# Side-chain replacements in a minibinder against the mini-circle protein

The target was the mini-circle protein from Actinomycetes.

Target sequence: MSMDDAPTPAGTSAAVPSDGPAGSAPTVAAYLAVADEAFDGIEAVLALLDDDSVNRTPLPGTVNTVFALMTHVHGMACYWGGSLIAGERNPRDRASEFRSRGTVAEARDLLDDLRTRLPGWVDIACTEGVRDPHAAGTSRSDAADVTAEWALQHLFHEIAQHSGHMEICRDLVLAD

Starting binder sequence: MSKYTPEGLRELASIGLTDEEADEFREQLVAYFGGEADPEFDPDDPDDAARVEAMAALSDDEVRAIARRLNAAR

Folding the sequences together gives this model.
């Protein structure tokens, strides 16, 4: 069932979603508020870690660290918000994100970069739509066919999922 | 509580683990730390598959130790 197939509004009637740009002003505010909540959660995780623990595996075996998850969230968001929606050129190597290591300061820089850029990506999605539907940088086969609203919701889903993921990682690492 | 969320994982950890609950907790670890719950999970990427296998291979003792660690952090 697709929300993208809404009819064109008749003059002054209540707005129904149509082709093209994402959302109305209240919808934009909701996206940013929920994203801000997830960003605050990630900030709280980073505030309790140091350069060792940010790179410590939380469980036995090959699992992602907080730093790797932050790099993944940043690369994913730069693809969906930056490359696809905003038409930016953001080279991406998804596999290297999961292998990355660094400092808490570097992780915070990635988070701050997303906080700074996301409102502009949302503005483009809401006023224009998708600038570059053929942008490279995802393993998903459907990226060329998505609406701007779908791309924003996917981006948000990933940020929120991994914000909670990082909280569990922090708890496990610090409980050792 | 959603099957593939941090709250679901924390709730299972907080209740102590019977054998059935250890199996459920392992499923949550596979989904969440193995990555199957990630919207960008790629089953054809061998690194993604290896993370799933690592979580699926945890013994019951390892699963219970992880749950105790997570509950202690609350």

Every structure and binding outcome described here was predicted by computation, and none was measured.

## The central loop and the second helix

After Asp38Tyr and Ala73Ser, the binder of the first trial was predicted to bind more loosely than the starting design, which remained the incumbent. Its Asp38 had hydrogen-bonded to the target's His162, and its Ala73 had rested against the target's Asp171. The variant could not be placed reliably, so a poor fit for the bulky tyrosine was only a conjecture.

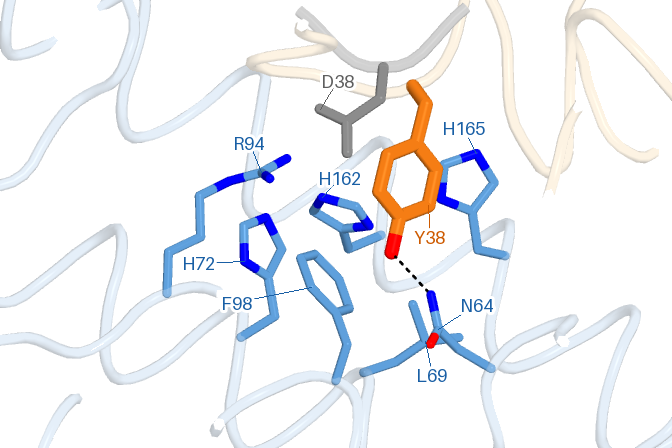
Asp38Tyr near the target's His72, Arg94 and His162, with the old side chain gray, the new one orange and target residues blue. Throughout, dashed lines are the polar contacts of just the one model drawn; a bond that most other predictions lack is treated as absent in the text.

As far as binding went, Phe33Trp with Asp48Glu was predicted to be detrimental. Phe33, on the binder's second helix, had occupied a largely hydrophobic patch formed by the target's Pro58, Leu59, His165, Ile168, Cys169 and Leu172. Tryptophan no longer reached His165 or Leu172, suggesting that its larger ring sat less well. Glu48 preserved the salt bridge to the target's Arg94, although the binder's Asp45 lost its own.

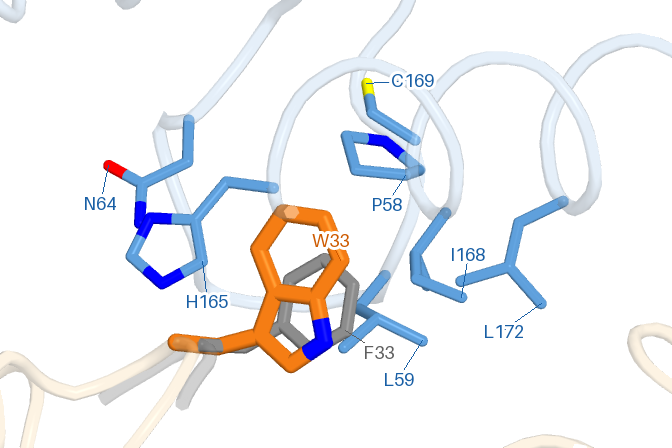
Phe33Trp among the target's Pro58, Leu59, His165, Ile168, Cys169 and Leu172.

The binder carrying Ser2Pro and Tyr32Trp was predicted to outperform the incumbent, and took its place. Ser2 had made no lasting contact, whereas proline lay against the target's Gln161. Tyr32 had hydrogen-bonded to the target backbone at Gln161 and His165; tryptophan kept a backbone hydrogen bond with His165 and spread across Gln161, Gly164, His165 and Ile168. The binder's Leu9 also reached Ile168. Glycine leaves a flat area on a helix, which the broad indole ring may have covered well, although the two replacements could not be credited separately.

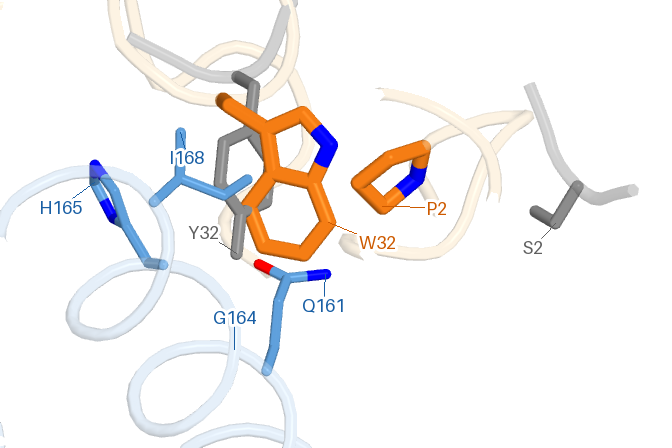
Tyr32Trp and Ser2Pro with the target's Gln161, Gly164, His165 and Ile168.

## The third and fourth helices and the adjoining loop

After Ala50Phe, Arg51Met and Arg69Gln, the binder of the fourth trial was expected to bind far more loosely. On the third helix, Ala50 had grazed the target's Thr62, and Arg51 had lain along Thr62, Val63 and Asn64. On the fourth, Arg69 had hydrogen-bonded to the target backbone at Pro58 and Leu172, a span that glutamine might struggle to bridge. No dependable complex emerged to test that idea.

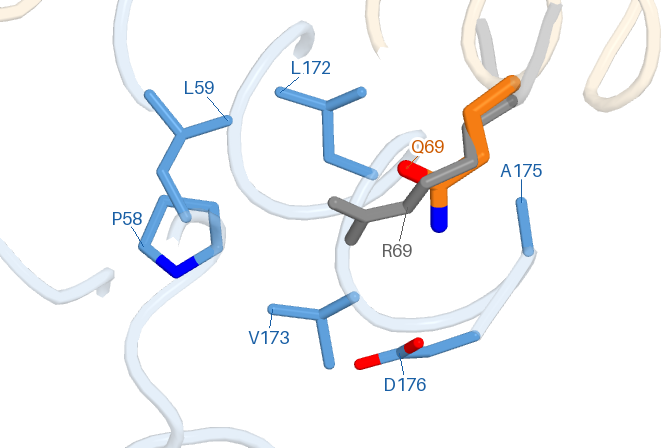
Arg69Gln near the target's Pro58, Leu172 and Asp176.

For binding, Ala37Val with Arg69Met was computed to be strongly detrimental. In the binder's loop, valine leaned on the target's Gln161 but lacked the backbone hydrogen bond that alanine had made there. Met69 lay against the target's Leu172, Ala175 and Asp176, but its side chain could not donate hydrogen bonds to backbone carbonyls. The loss of the arginine's link between two target segments was a plausible cause.

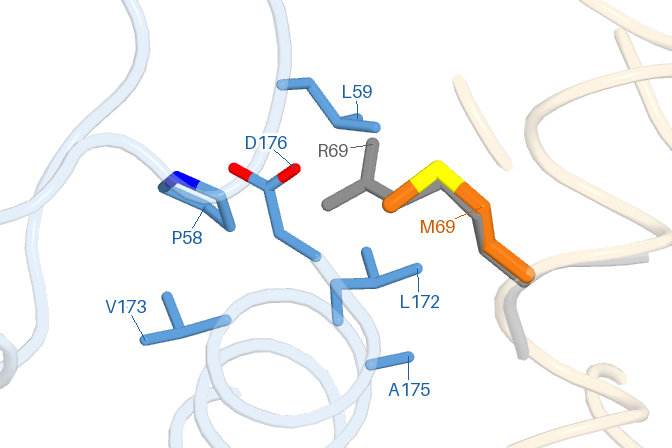
Arg69Met beside the target's Pro58, Leu172, Ala175 and Asp176.

The binder carrying Pro39Leu and Arg69Met was predicted to underperform the incumbent. Pro39 had formed a backbone hydrogen bond with the target's Arg140 and rested on His157 and Glu158. Leucine retained these contacts, reached His154 and added a backbone hydrogen bond to Glu158, while the binder's Glu40 lost its equivalent. Met69 touched only the target's Asp176, so suspicion again fell on the missing arginine.

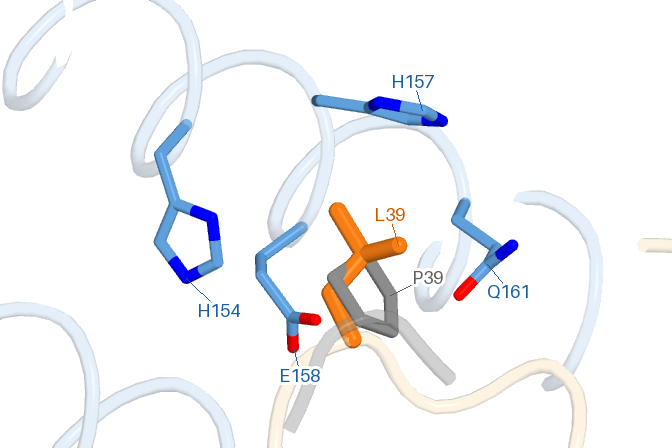
Pro39Leu beside the target's His154, His157 and Glu158.

## The hydrophobic patch and its polar surroundings

After Phe33Gln and Leu70Lys, the binder of the seventh trial was predicted to bind much more loosely. Both original side chains had touched the target's Leu172, with Phe33 covering much of the surrounding patch. The variant had no trustworthy pose, but polar and charged groups would be expected to suit that nonpolar surface poorly.

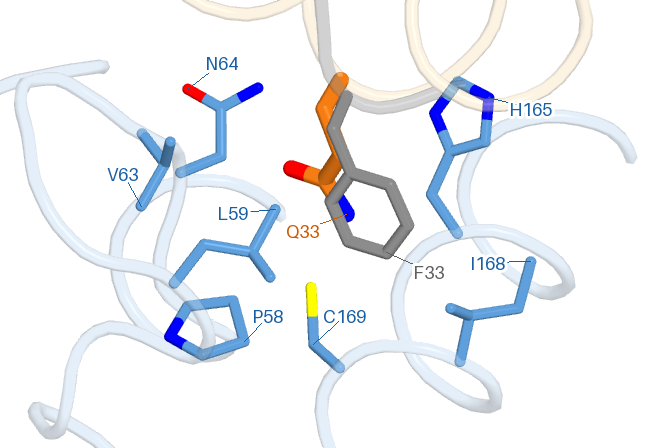
Phe33Gln near the target's Pro58, Leu59, Ile168 and Cys169.

Where binding was concerned, Asp38Asn with Ala73Tyr was predicted to be highly detrimental. In the incumbent, Asp38 hydrogen-bonded to the target's His72 and His162; asparagine merely brushed them. Tyr73 kept the contact with the target's Asp171 and added Leu174. Neutralizing position 38 removed a possible repulsion from the target's Glu158, but the carboxylate's interactions may have been worth more.

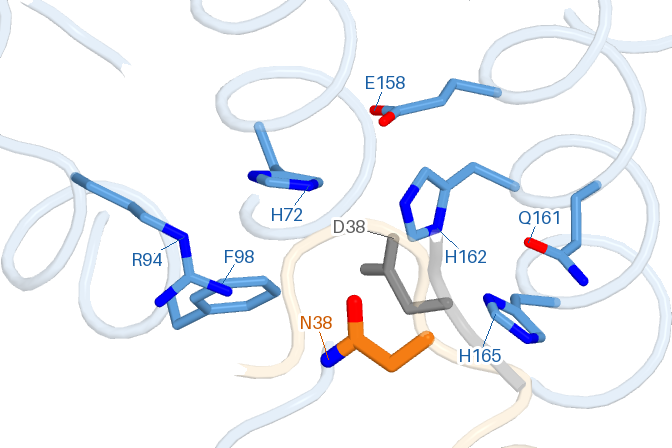
Asp38Asn among the target's His72, Arg94, Glu158 and His162.

The binder carrying Leu29Ala, Pro39Lys and Ile66Leu was modelled as falling far short of the incumbent. Ile66 had rested on the target's Leu59, which Leu29 had only skimmed. Shrinking Leu29 might have loosened the binder's own core, and lysine brought a positive charge toward the target's histidines. Without a credible complex, the cause remained open.

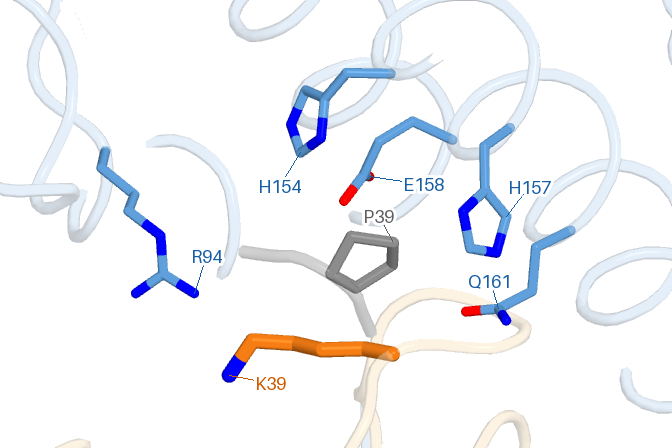
Pro39Lys, with the variant laid onto the earlier design's pose, near the target's His154, His157 and Glu158.

## The first helix and the contacts around Thr62

After Pro6Ile and Ala50His, the binder of the tenth trial was computed to bind more loosely. Isoleucine touched the target's Gly164 and Ile168, as proline had, and His50 gained a hydrogen bond to the target's Thr62. However, the binder's Trp32 lost contact with Gly164 and Ile168, and its Met55 with Leu59. The branched isoleucine may have crowded the tryptophan, though the contacts did not settle this.

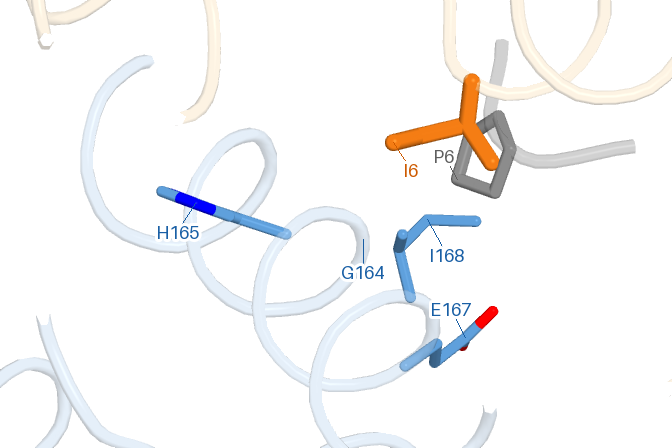
Pro6Ile beside the target's Gly164 and Ile168.

In terms of binding, the combination of Phe33Tyr, Pro39Asn and Arg51Thr was predicted to be severely detrimental. Tyr33 touched only the target's Leu59 and Asn64, having left most of the hydrophobic patch, perhaps because its hydroxyl was costly to bury. Asn39 hydrogen-bonded to the target's His157 and Glu158, but the backbone bond to Arg140 was gone. The short Thr51 reached only the target's Thr62.

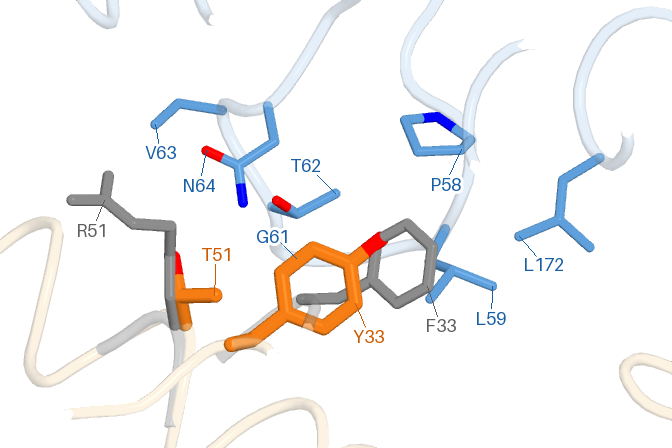
Phe33Tyr and Arg51Thr with the target's Leu59, Thr62, Val63 and Asn64.

The binder carrying Ala37Ile, Phe41Met and Leu70Ala was expected to underperform the incumbent by a wide margin. Ala37 had supplied a backbone hydrogen bond to the target's Gln161, Phe41 had lightly touched Arg94, and Leu70 had covered Leu172. Alanine would offer less nonpolar surface there, but the variant's placement was too uncertain to assign a cause.

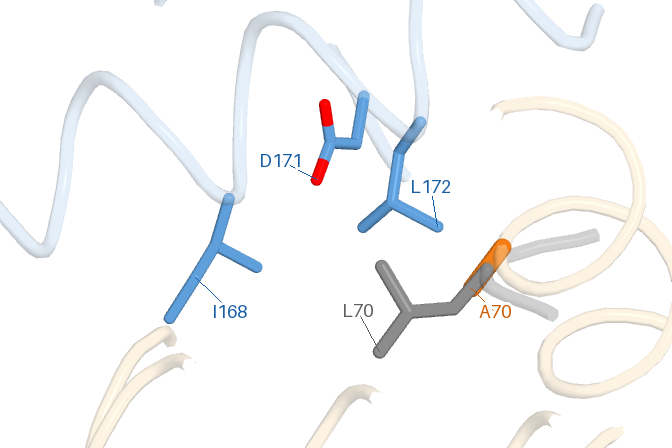
Leu70Ala near the target's Ile168, Asp171 and Leu172.

After Pro6Trp and Arg51Thr, the binder of the thirteenth trial was expected to bind more loosely. Trp6 added the target's His165 to the proline's contacts with Gly164 and Ile168. Thr51 again reached only Thr62, and the binder's Met55 lost the target's Val63. Added bulk on the first helix thus brought no net benefit alongside a shorter side chain on the third.

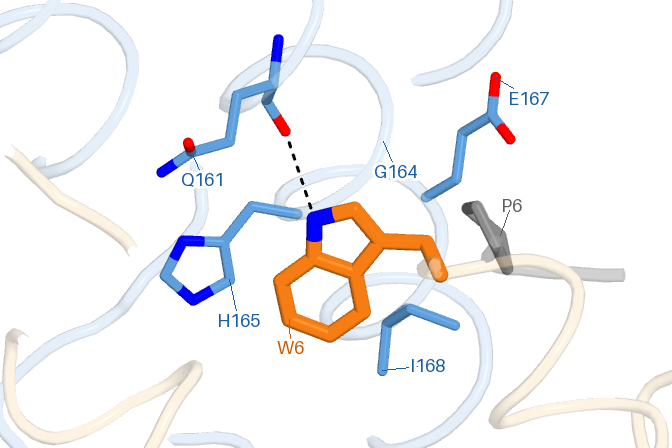
Pro6Trp beside the target's Gly164, His165 and Ile168.

## The acidic loop and the binder's periphery

As far as binding went, Phe33Tyr with Asp38Glu and Asp42Leu was computed to be strongly detrimental, and no reliable pose was found. The hydroxyl again threatened the binder's fit to the hydrophobic patch. Glutamate kept the charge at position 38 but lengthened its reach, possibly spoiling the geometry with the target's histidines. Asp42 had lain against the target's Ser139.

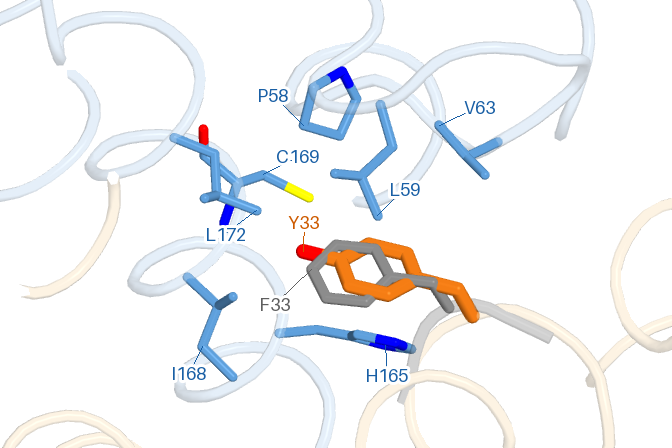
Phe33Tyr among the target's Pro58, Leu59, Ile168, Cys169 and Leu172.

The binder carrying Glu40Asp and Arg74Leu was predicted to underperform the incumbent. Glu40 had hydrogen-bonded to the target's Trp80 and formed a salt bridge with Arg92. Aspartate paired with both Arg92 and Arg94 but no longer reached Trp80, and the binder's Ala37 lost its backbone bond to Gln161. Since neither residue at position 74 held a steady contact, the shorter acid was the likelier cause.

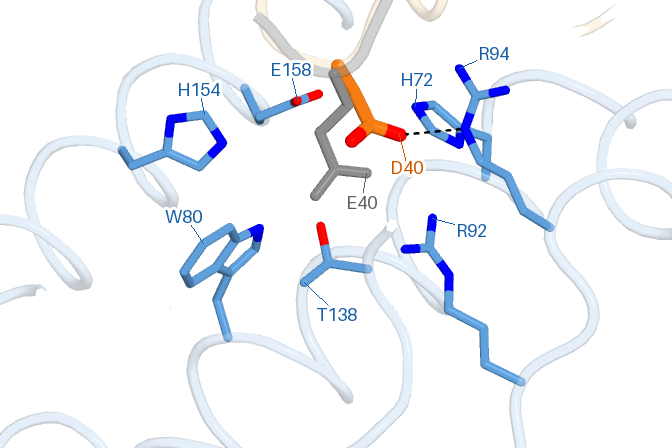
Glu40Asp among the target's His72, Trp80, Arg92 and Arg94.

After Ala31Phe, Ala37Val and Pro39Leu, the binder of the sixteenth trial was predicted to bind more tightly, and it became the incumbent. Phe31 just grazed the target's Gln161, where alanine had made no stable contact. Val37 kept the backbone bond to Gln161 and nestled against Gln161 and His165. Leu39 again added His154 and a backbone bond to Glu158. The binder's Asp38 lost its hydrogen bond to His162 but gained a salt bridge to Arg94. Both loop replacements had earlier accompanied Arg69Met, which strengthened the inference that the methionine had caused those declines.

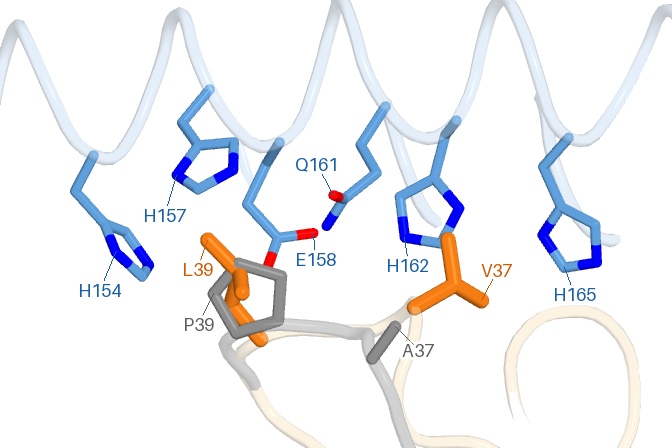
Pro39Leu and Ala37Val with the target's His154, His157, Glu158, Gln161 and His165.

For binding, Glu21Gln with Asn71Asp was predicted to be beneficial, and both were retained. Neither position, on the binder's second and fourth helices respectively, held a steady target contact before or after. The pair moved a negative charge without altering the net charge, and the contacts did not explain the improvement.

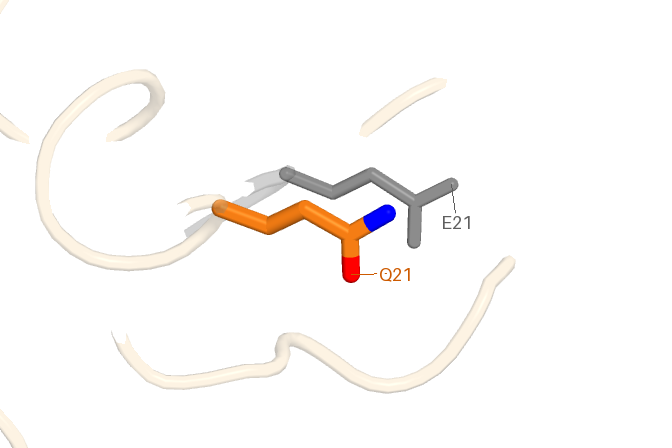
Glu21Gln, with no target residue close enough to be drawn.

## The interface as a whole

That design was the best overall, with a confidently modelled interface and predicted binding far better than at the start. It carried Ser2Pro, Glu21Gln, Ala31Phe, Tyr32Trp, Ala37Val, Pro39Leu and Asn71Asp.

Final binder sequence: MPKYTPEGLRELASIGLTDEQADEFREQLVFWFGGEVDLEFDPDDPDDAARVEAMAALSDDEVRAIARRLDAAR

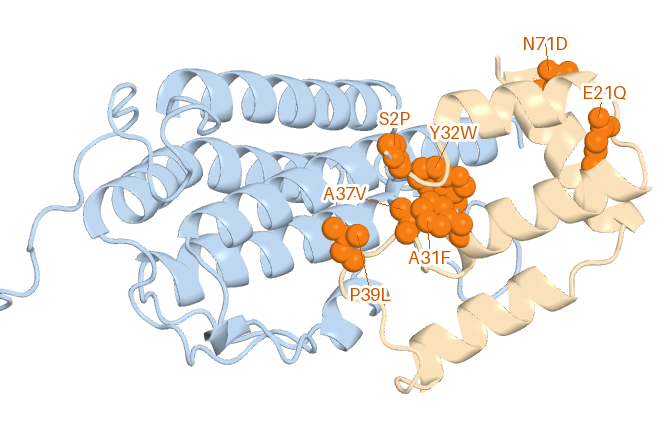
The final complex, with the target pale blue, the binder pale orange and side chains that differ from the start as orange spheres.

Because every trial combined replacements, preferences at individual positions remained inferences. The predictions favored nonpolar cover for the target's Leu59, Ile168 and Leu172, centered on the binder's Phe33 and supported by Pro6, Leu9, Trp32, Met55, Ile66 and Leu70. In the loop, they favored moderately sized aliphatic residues at 37 and 39, against the target's Gln161, His165, His154 and His157.

Around these, the predictions favored charged side chains of the right length. The binder's Asp38 engaged the target's His72 and Arg94, and Glu40 reached Trp80 and Arg92. Its Asp45, Asp47 and Asp48 paired with the target's Arg94 or Arg99, and its Arg10 with Glu167 and Asp171. Arg69 linked the target backbone at Pro58 and Leu172, while Arg51 lay against Thr62.

The changes to avoid, on this computed evidence, were larger or more polar residues at 33, polar residues at 39, bulk at 6, loss of the leucine at 70, altered length or charge at 38, a shorter acid at 40, and removal of the arginine at 51 or 69.